Biochemist: The target is a STAS domain-containing protein from an unclassified Rhizobium: MSGKAMKKLSLEKILDLNEASALHGKLMSMRGSDLAIDGSAVERCGALCIQVLMSASKTWEQEKLSFKFSNISDALVKTMQLIGVNHEMMLAKESKQ

The starting nanobody, numbered sequentially along its chain, is: QVQLQESGGGLVQPGGSLRLSCTASESIDDFLTMGWYRQISGKERELVARIIIGTGRTDYSDSVKGRFTITRDNTKNTVYLQMNSLKRGDTAVYYCNAFLFRGGRLINIWGQGTQVTVSS

Predicted starting complex, target first:
Amino acid sequence: MSGKAMKKLSLEKILDLNEASALHGKLMSMRGSDLAIDGSAVERCGALCIQVLMSASKTWEQEKLSFKFSNISDALVKTMQLIGVNHEMMLAKESKQ
Amino acid sequence: QVQLQESGGGLVQPGGSLRLSCTASESIDDFLTMGWYRQISGKERELVARIIIGTGRTDYSDSVKGRFTITRDNTKNTVYLQMNSLKRGDTAVYYCNAFLFRGGRLINIWGQGTQVTVSS
Repeated sequence: MSGKAMKKLSLEKILDLNEASALHGKLMSMRGSDLAIDGSAVERCGALCIQVLMSASKTWEQEKLSFKFSNISDALVKTMQLIGVNHEMMLAKESKQ
Repeated sequence: QVQLQESGGGLVQPGGSLRLSCTASESIDDFLTMGWYRQISGKERELVARIIIGTGRTDYSDSVKGRFTITRDNTKNTVYLQMNSLKRGDTAVYYCNAFLFRGGRLINIWGQGTQVTVSS
């Protein structure tokens, strides 16, 4: 049986540089439980806040707990995909074609 | 670890229809998105259609709006692309994509591609 109680965190509309410290603090206060992230309200997200989320996801994995998005906005998905696509392109070997 | 199996490509005449399928090797319930990209010969891979798995919201390129429809069946771990009113300009290799957020990483998984050829 995974985590006694799943916690939920709703992300704010604007997650730019100024919000990174608060987001980190919120995530750290929720350690110890499975966590569902509601990202449906996000209209803008900066790279630092993405890195905070990625670091938290790694922490939850190391503690054998679930860290999942229950919902996600178009804006947040597009930002995450751009970051993920750029990382993938740096690793890809074009000669494989 | 996640693998994507595409099917449904082929040769079709202008005005015809095809339905592409893409099945993931595991449950898609916690994926962020799945979707289809295409690579027209001599061009960069471009988004065709995307679905947000958690909400069912969809996004389409302007060139396919009104003609293509992406749907999902979570019980089969599969997404579909219904392609109607096909044009010669739709000829391309179509790639399934899955986008995941796991273990501190943003992960893109790509299928091997399936050829769609629109020709009389």

Structural biologist: Every structure and binding effect here is computed, not measured in a laboratory.

Biochemist: Is predicted binding worse or better with lysine in place of the binder's Asn108?

Structural biologist: Worse. This CDR3 asparagine only grazes the target. Lysine rests against the target's Glu88 and makes a backbone hydrogen bond with it, but the binder loses contacts with Met54, Val77 and Gln81, which may outweigh the gain.

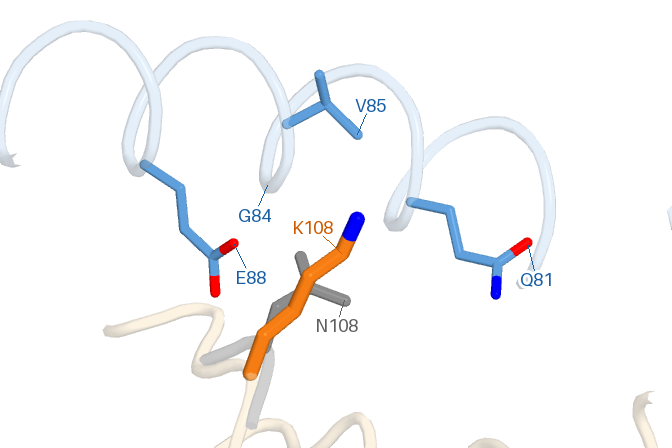
Lysine in place of Asn108 near the target's Gln81 and Glu88, with the old side chain gray, the new one orange and target residues blue. These views use one predicted model apiece and draw its polar contacts as dashes; only those that persist from model to model count as bonds in the text.

Biochemist: Is modelled binding lower or higher with lysine in place of Arg102, also in CDR3?

Structural biologist: Essentially the same. Arginine has no stable contact, and lysine keeps the charge and merely brushes the target's Ser57. A new salt bridge from the binder's Asp30 to Lys68 brings no clear benefit. The starting design remains the current lead.

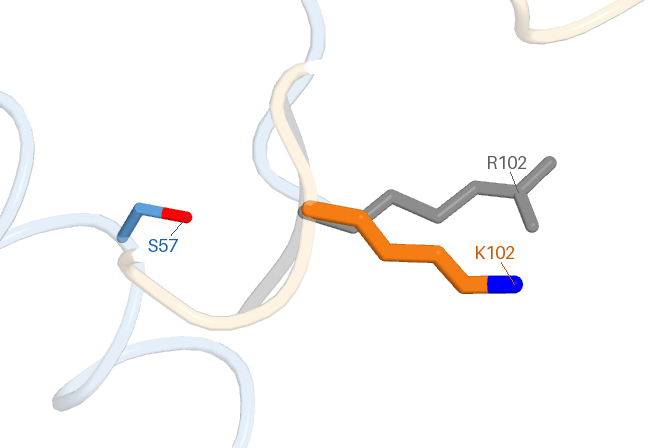
Lysine in place of Arg102, with the target's Ser57.

Biochemist: Does phenylalanine in place of Leu32, in CDR1, undermine the current lead?

Structural biologist: Yes, predicted binding weakens. Leucine lies against the target's Phe69, and the ring reaches Ile72 and Met80 as well, so the contacts alone don't explain the loss.

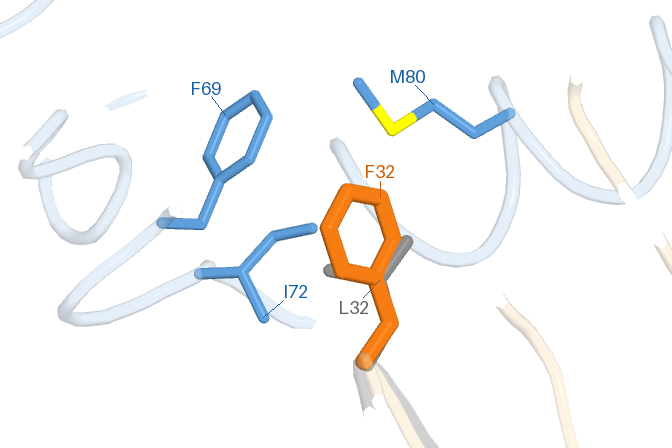
Phenylalanine in place of Leu32, with the target's Phe69, Ile72 and Met80.

Biochemist: With tyrosine in place of Phe101 and threonine in place of Arg105, both in CDR3, which way would binding move?

Structural biologist: Sharply downward in the prediction, with no reliable pose. Phe101 nestles among the target's Leu53, Met54, Ser57, Phe67 and Phe69, while Arg105 only skims Met54. Burying a hydroxyl in that oily patch could be costly, though the mutations aren't separated.

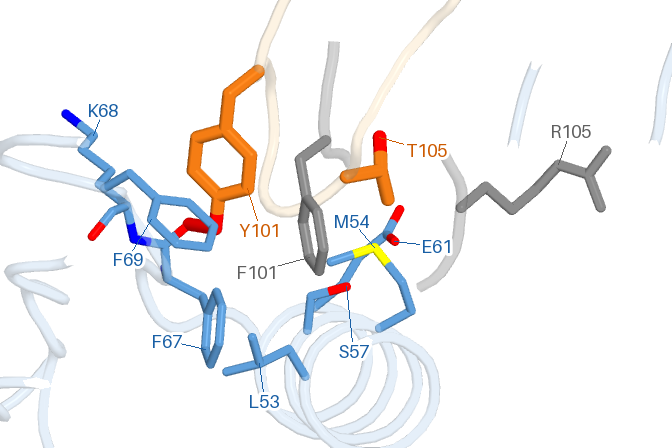
Tyrosine in place of Phe101 and threonine in place of Arg105, with the target's Leu53, Met54, Phe67 and Phe69.

Biochemist: Do glycine in place of Ile52 and aspartate in place of Asn108 favour binding?

Structural biologist: They strongly disfavour it in the model, leaving the pose uncertain. Glycine removes a CDR2 side chain that leans on the target's Asp74, and aspartate puts a negative charge near its Glu88. Either could be responsible.

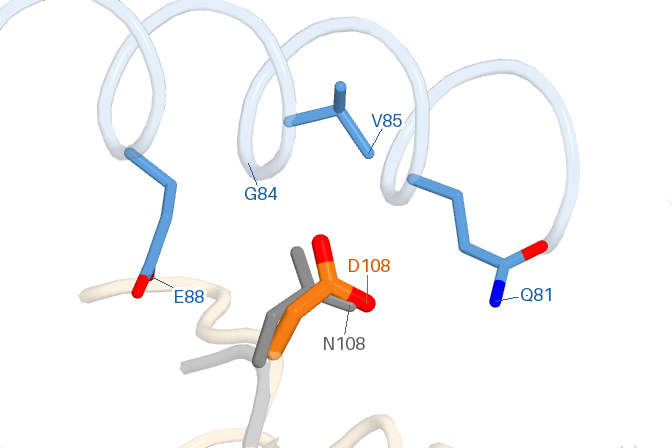
Aspartate in place of Asn108, overlaid on the earlier pose near the target's Gln81 and Glu88.

Biochemist: Is threonine in place of Leu32, with tyrosine in place of Phe101, a predicted improvement?

Structural biologist: No, a large step backward, without a dependable pose. Both original side chains touch the target's Phe69, and both replacements are more polar. Tyr101 now features in two severe losses, but never alone.

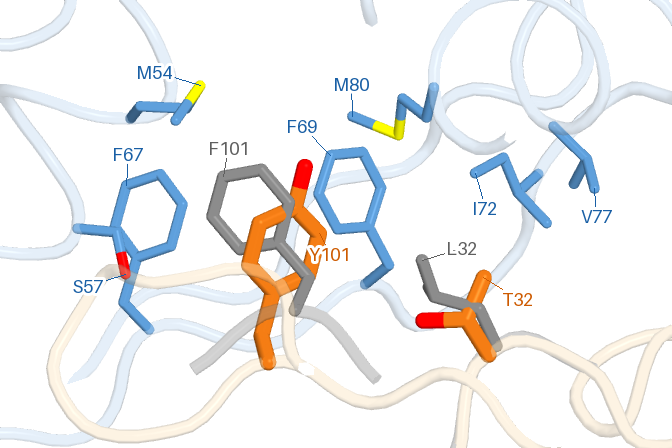
Threonine in place of Leu32 and tyrosine in place of Phe101, overlaid on the earlier pose near the target's Phe67 and Phe69.

Biochemist: Is computed binding worse or better with serine in place of Gly103 and tyrosine in place of Leu106, in CDR3?

Structural biologist: Far worse, and no convincing pose emerges. Leu106 fits against the target's Met54, Met80 and Ile83, where tyrosine may be too bulky or polar. Gly103 passes close to Ser57 and Glu61, so serine might also crowd the loop.

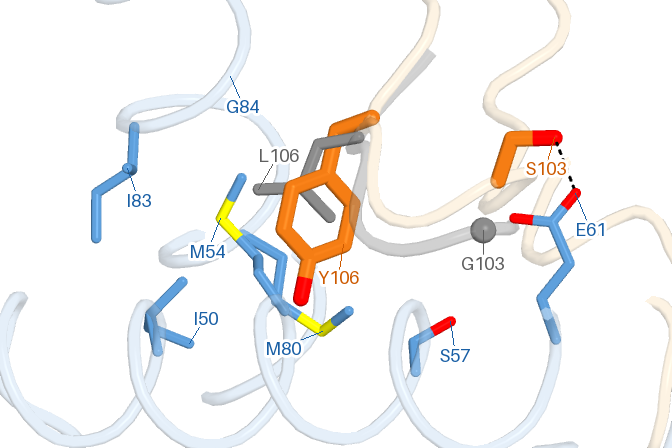
Serine in place of Gly103 and tyrosine in place of Leu106, with the target's Met54, Ser57, Met80 and Ile83.

Biochemist: Is predicted binding lower or higher with glutamine in place of Arg50, in CDR2?

Structural biologist: Higher, and this becomes the current lead. Arginine hydrogen-bonds to the target's Gln81 but sits near its positively charged Lys78. Neutral glutamine keeps the bond and presumably relieves the repulsion. The binder's Asn108 also gains a hydrogen bond to Glu88, while Thr33 leaves Val77.

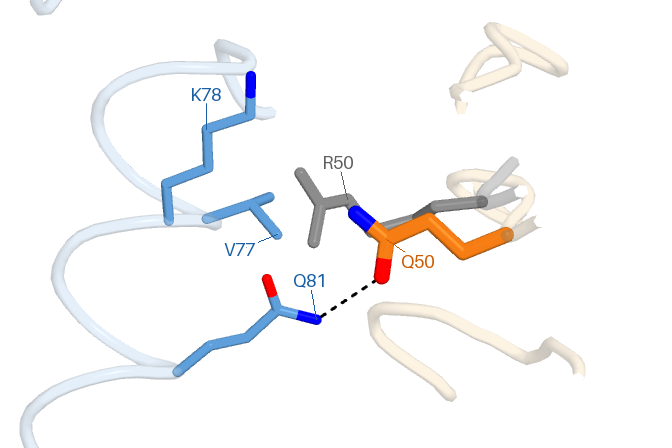
Glutamine in place of Arg50, with the target's Lys78 and Gln81.

Biochemist: Do threonine in place of Phe99 and leucine in place of Phe101 undermine that lead?

Structural biologist: Yes, modelled binding falls. Thr99 keeps the target's Gln81 but loses Met80, and Leu101 retains only Phe67 and Phe69. The binder's Gly103 and Gly104 also lose their backbone hydrogen bonds to Ser57. Despite new CDR2 contacts, the smaller pair seems to underfill this surface.

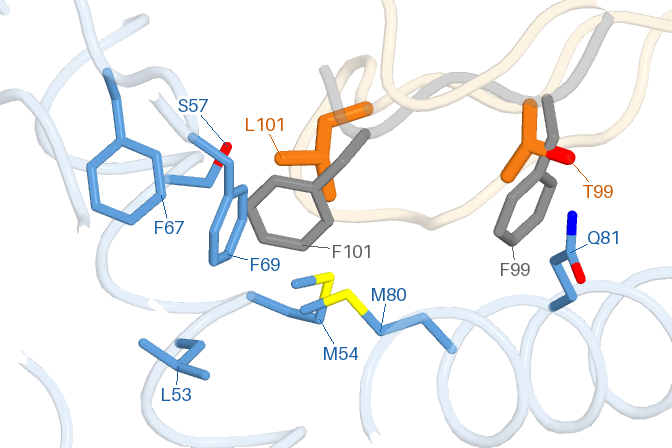
Threonine in place of Phe99 and leucine in place of Phe101, with the target's Phe67, Phe69, Met80 and Gln81.

Biochemist: If the current lead acquires isoleucine in place of Gly103, where does binding go?

Structural biologist: Downward, the prediction says. Isoleucine touches the target's Glu61 but gives up glycine's backbone hydrogen bond to Ser57, and the binder's Asp30 slips off Lys68. The loop may need glycine's flexibility.

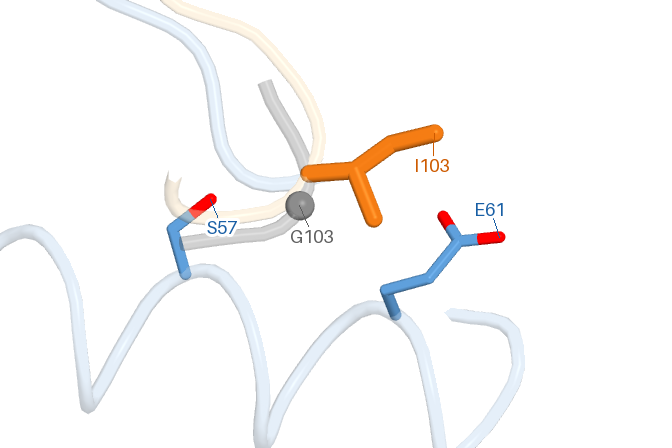
Isoleucine in place of Gly103, with the target's Ser57 and Glu61.

Biochemist: Comment on serine in place of Leu32 together with glutamate in place of Gly103.

Structural biologist: They strongly disfavour predicted binding, and the binder docks differently. Ser32 hydrogen-bonds to the target's His24 instead of covering Phe69, and Glu103 finds no lasting partner. Losing a hydrophobic contact and a backbone bond together plausibly unseats the original pose.

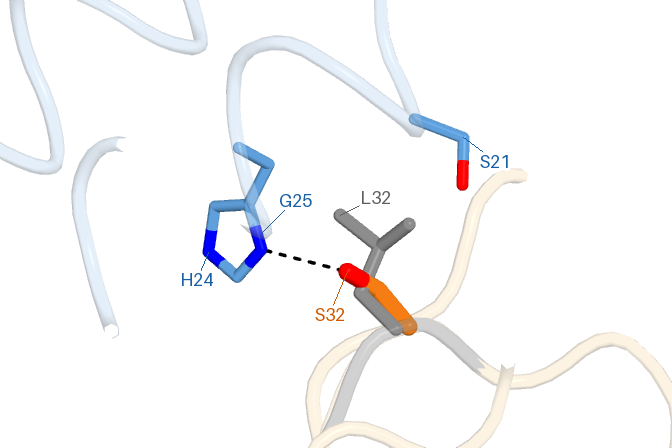
Serine in place of Leu32, with the earlier binder overlaid, near the target's Ser21, His24 and Gly25.

Biochemist: Is serine in place of Arg57, with leucine in place of Arg105, an expected improvement?

Structural biologist: Yes, and both are carried forward. In CDR2, the salt bridge to the target's Asp74 becomes a serine hydrogen bond, while Leu105, like the arginine, hardly reaches Met54. Contacts with Lys68 and Met80 lapse elsewhere, so the contacts don't account for the gain, and neither mutation can take sole credit.

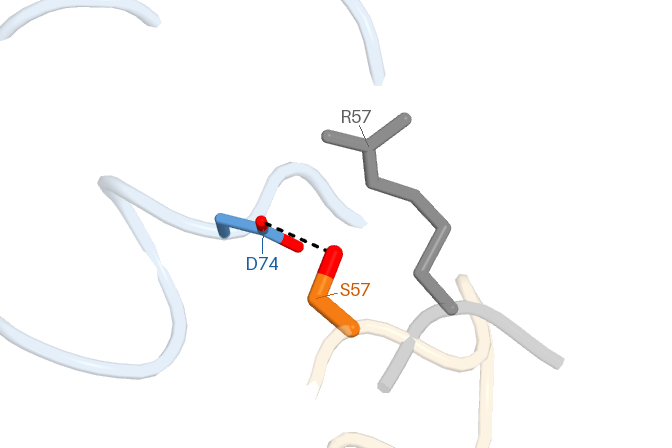
Serine in place of the binder's Arg57, with the target's Asp74.

Biochemist: Is predicted binding worse or better with arginine in place of Gln50 and aspartate in place of Asn108?

Structural biologist: Much worse. Arginine still bonds to the target's Gln81 but again faces Lys78, and aspartate trades a hydrogen bond to Glu88 for a like-charge encounter. Two repulsions probably add up, and the binder's Thr55 loses its bond to Asp74.

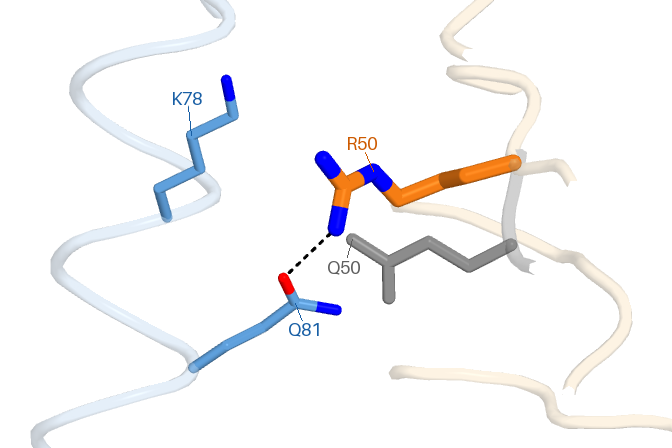
Arginine in place of Gln50, with the target's Lys78 and Gln81.

Biochemist: Is computed binding lower or higher with serine in place of Gly54, in CDR2?

Structural biologist: About the same, so it isn't kept. Glycine has no consistent contact, and serine just skirts the target's loop from Ser70 to Ile72. The binder's Leu32 gains contact with Phe69 as Thr55 loses its bond to Asp74, perhaps an even trade.

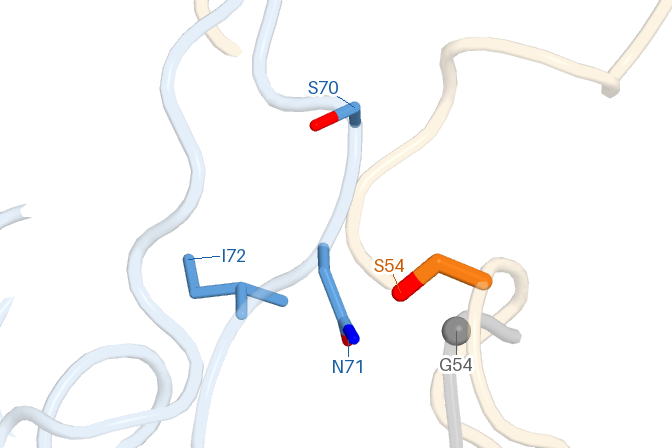
Serine in place of Gly54, with the target's Ser70, Asn71 and Ile72.

Biochemist: Does threonine in place of Ile52 undermine the current lead?

Structural biologist: Yes, according to the prediction. Isoleucine rests on the target's Asp74 and Val77. Threonine hydrogen-bonds to Asp74, but the Val77 contact and the bond from the binder's Thr55 disappear. Hydrophobic bulk appears more useful here.

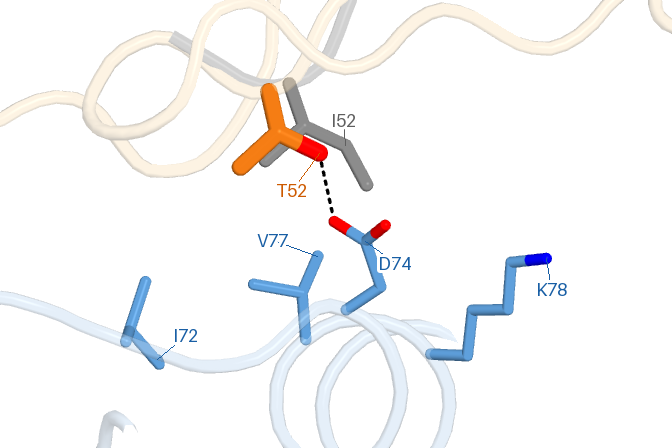
Threonine in place of Ile52, with the target's Asp74 and Val77.

Biochemist: Given proline in place of Thr55 and isoleucine in place of Asp59, which way would binding move?

Structural biologist: Steeply downward in the model, with no trustworthy pose. The replacements cannot make Thr55's hydrogen bond to the target's Asp74 or Asp59's salt bridge to Lys78, and proline may distort CDR2. Their separate shares are unknown.

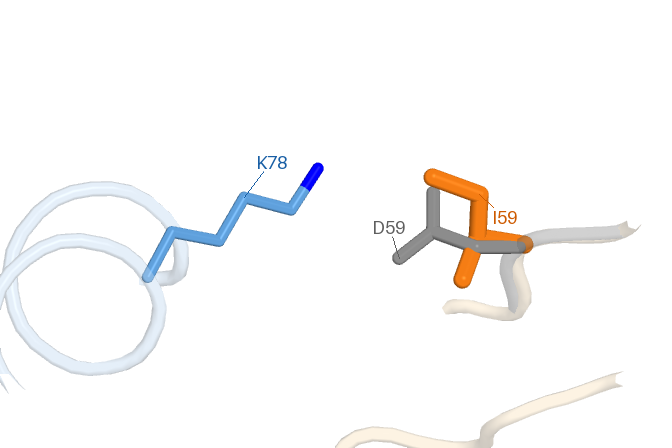
Isoleucine in place of Asp59, overlaid on the earlier pose near the target's Lys78.

Biochemist: Do asparagine in place of Asp30 and serine in place of Gly54 favour binding?

Structural biologist: They favour it in the prediction, and both join the current lead. Ser54 settles against the target's Ser70, and the binder gains contacts with Phe69, Asn71 and Met80 while shedding some with Asp74 and Gln81. Serine alone was neutral, so Asn30 in CDR1 seems to matter, at least alongside it. Like the aspartate, it only grazes the target around Lys68, so its effect may be indirect.

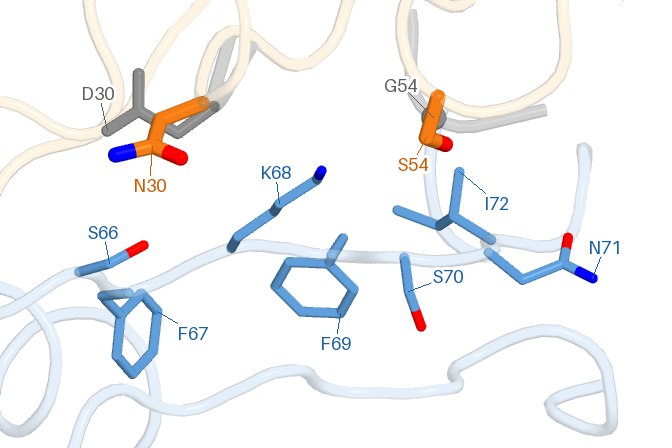
Asparagine in place of Asp30 and serine in place of Gly54, with the earlier binder overlaid, near the target's Lys68 and Ser70.

Biochemist: On this lead, is phenylalanine in place of Leu32 a predicted improvement?

Structural biologist: No, a step backward. The ring again adds the target's Ile72 and Met80, but the binder's Phe101 loses Phe69 and Met80, and Thr55 leaves Asn71. Here the two rings may compete for one patch.

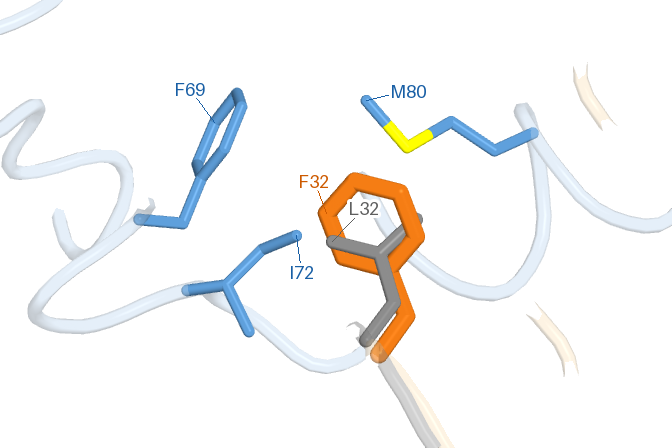
Phenylalanine in place of Leu32, with the target's Phe69, Ile72 and Met80.

Biochemist: Which design is best overall?

Structural biologist: The one carrying Asn30, Gln50, Ser54, Ser57 and Leu105. It has a confidently modelled interface and is predicted to bind far better than the start: QVQLQESGGGLVQPGGSLRLSCTASESIDNFLTMGWYRQISGKERELVAQIIISTGSTDYSDSVKGRFTITRDNTKNTVYLQMNSLKRGDTAVYYCNAFLFRGGLLINIWGQGTQVTVSS

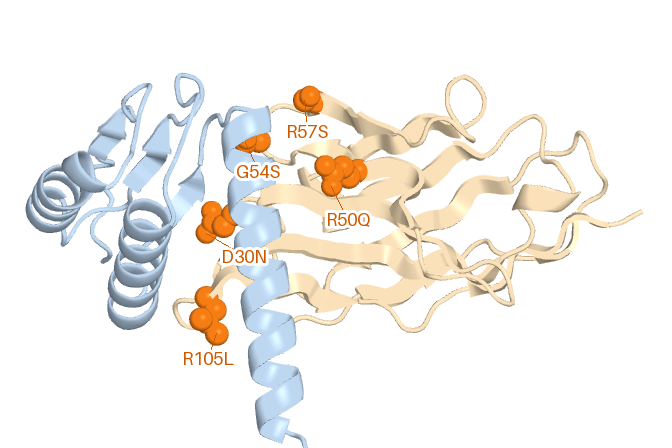
The final complex, target pale blue and binder pale orange, with side chains that differ from the start as orange spheres.

Biochemist: What does this target want from a binder?

Structural biologist: The predictions favour a hydrophobic centre. The binder's Phe101 covers the patch around the target's Leu53, Met54, Phe67 and Phe69, Phe99 lies on Met80 and Gln81, and Leu106 meets Met54, Met80 and Ile83. Beside them, aliphatic Leu32 suits Phe69, and Ile52 suits Ile72 and Val77.

Around that centre, they favour neutral hydrogen-bonding groups: the binder's Gln50 for Gln81, Asn108 for Glu88, and glycine at 103, whose backbone bonds to Glu61 in the final model. Small polar Ser54 and Thr55 line the target's loop at Ser70 and Asn71.

They argue against positive charge near the target's Lys78 and, on the binder, phenylalanine at 32, threonine at 52, isoleucine at 103 and lysine at 108. Aspartate facing Glu88, tyrosine at 101 or 106 and smaller central side chains also look unfavourable, though those appear only in paired mutations.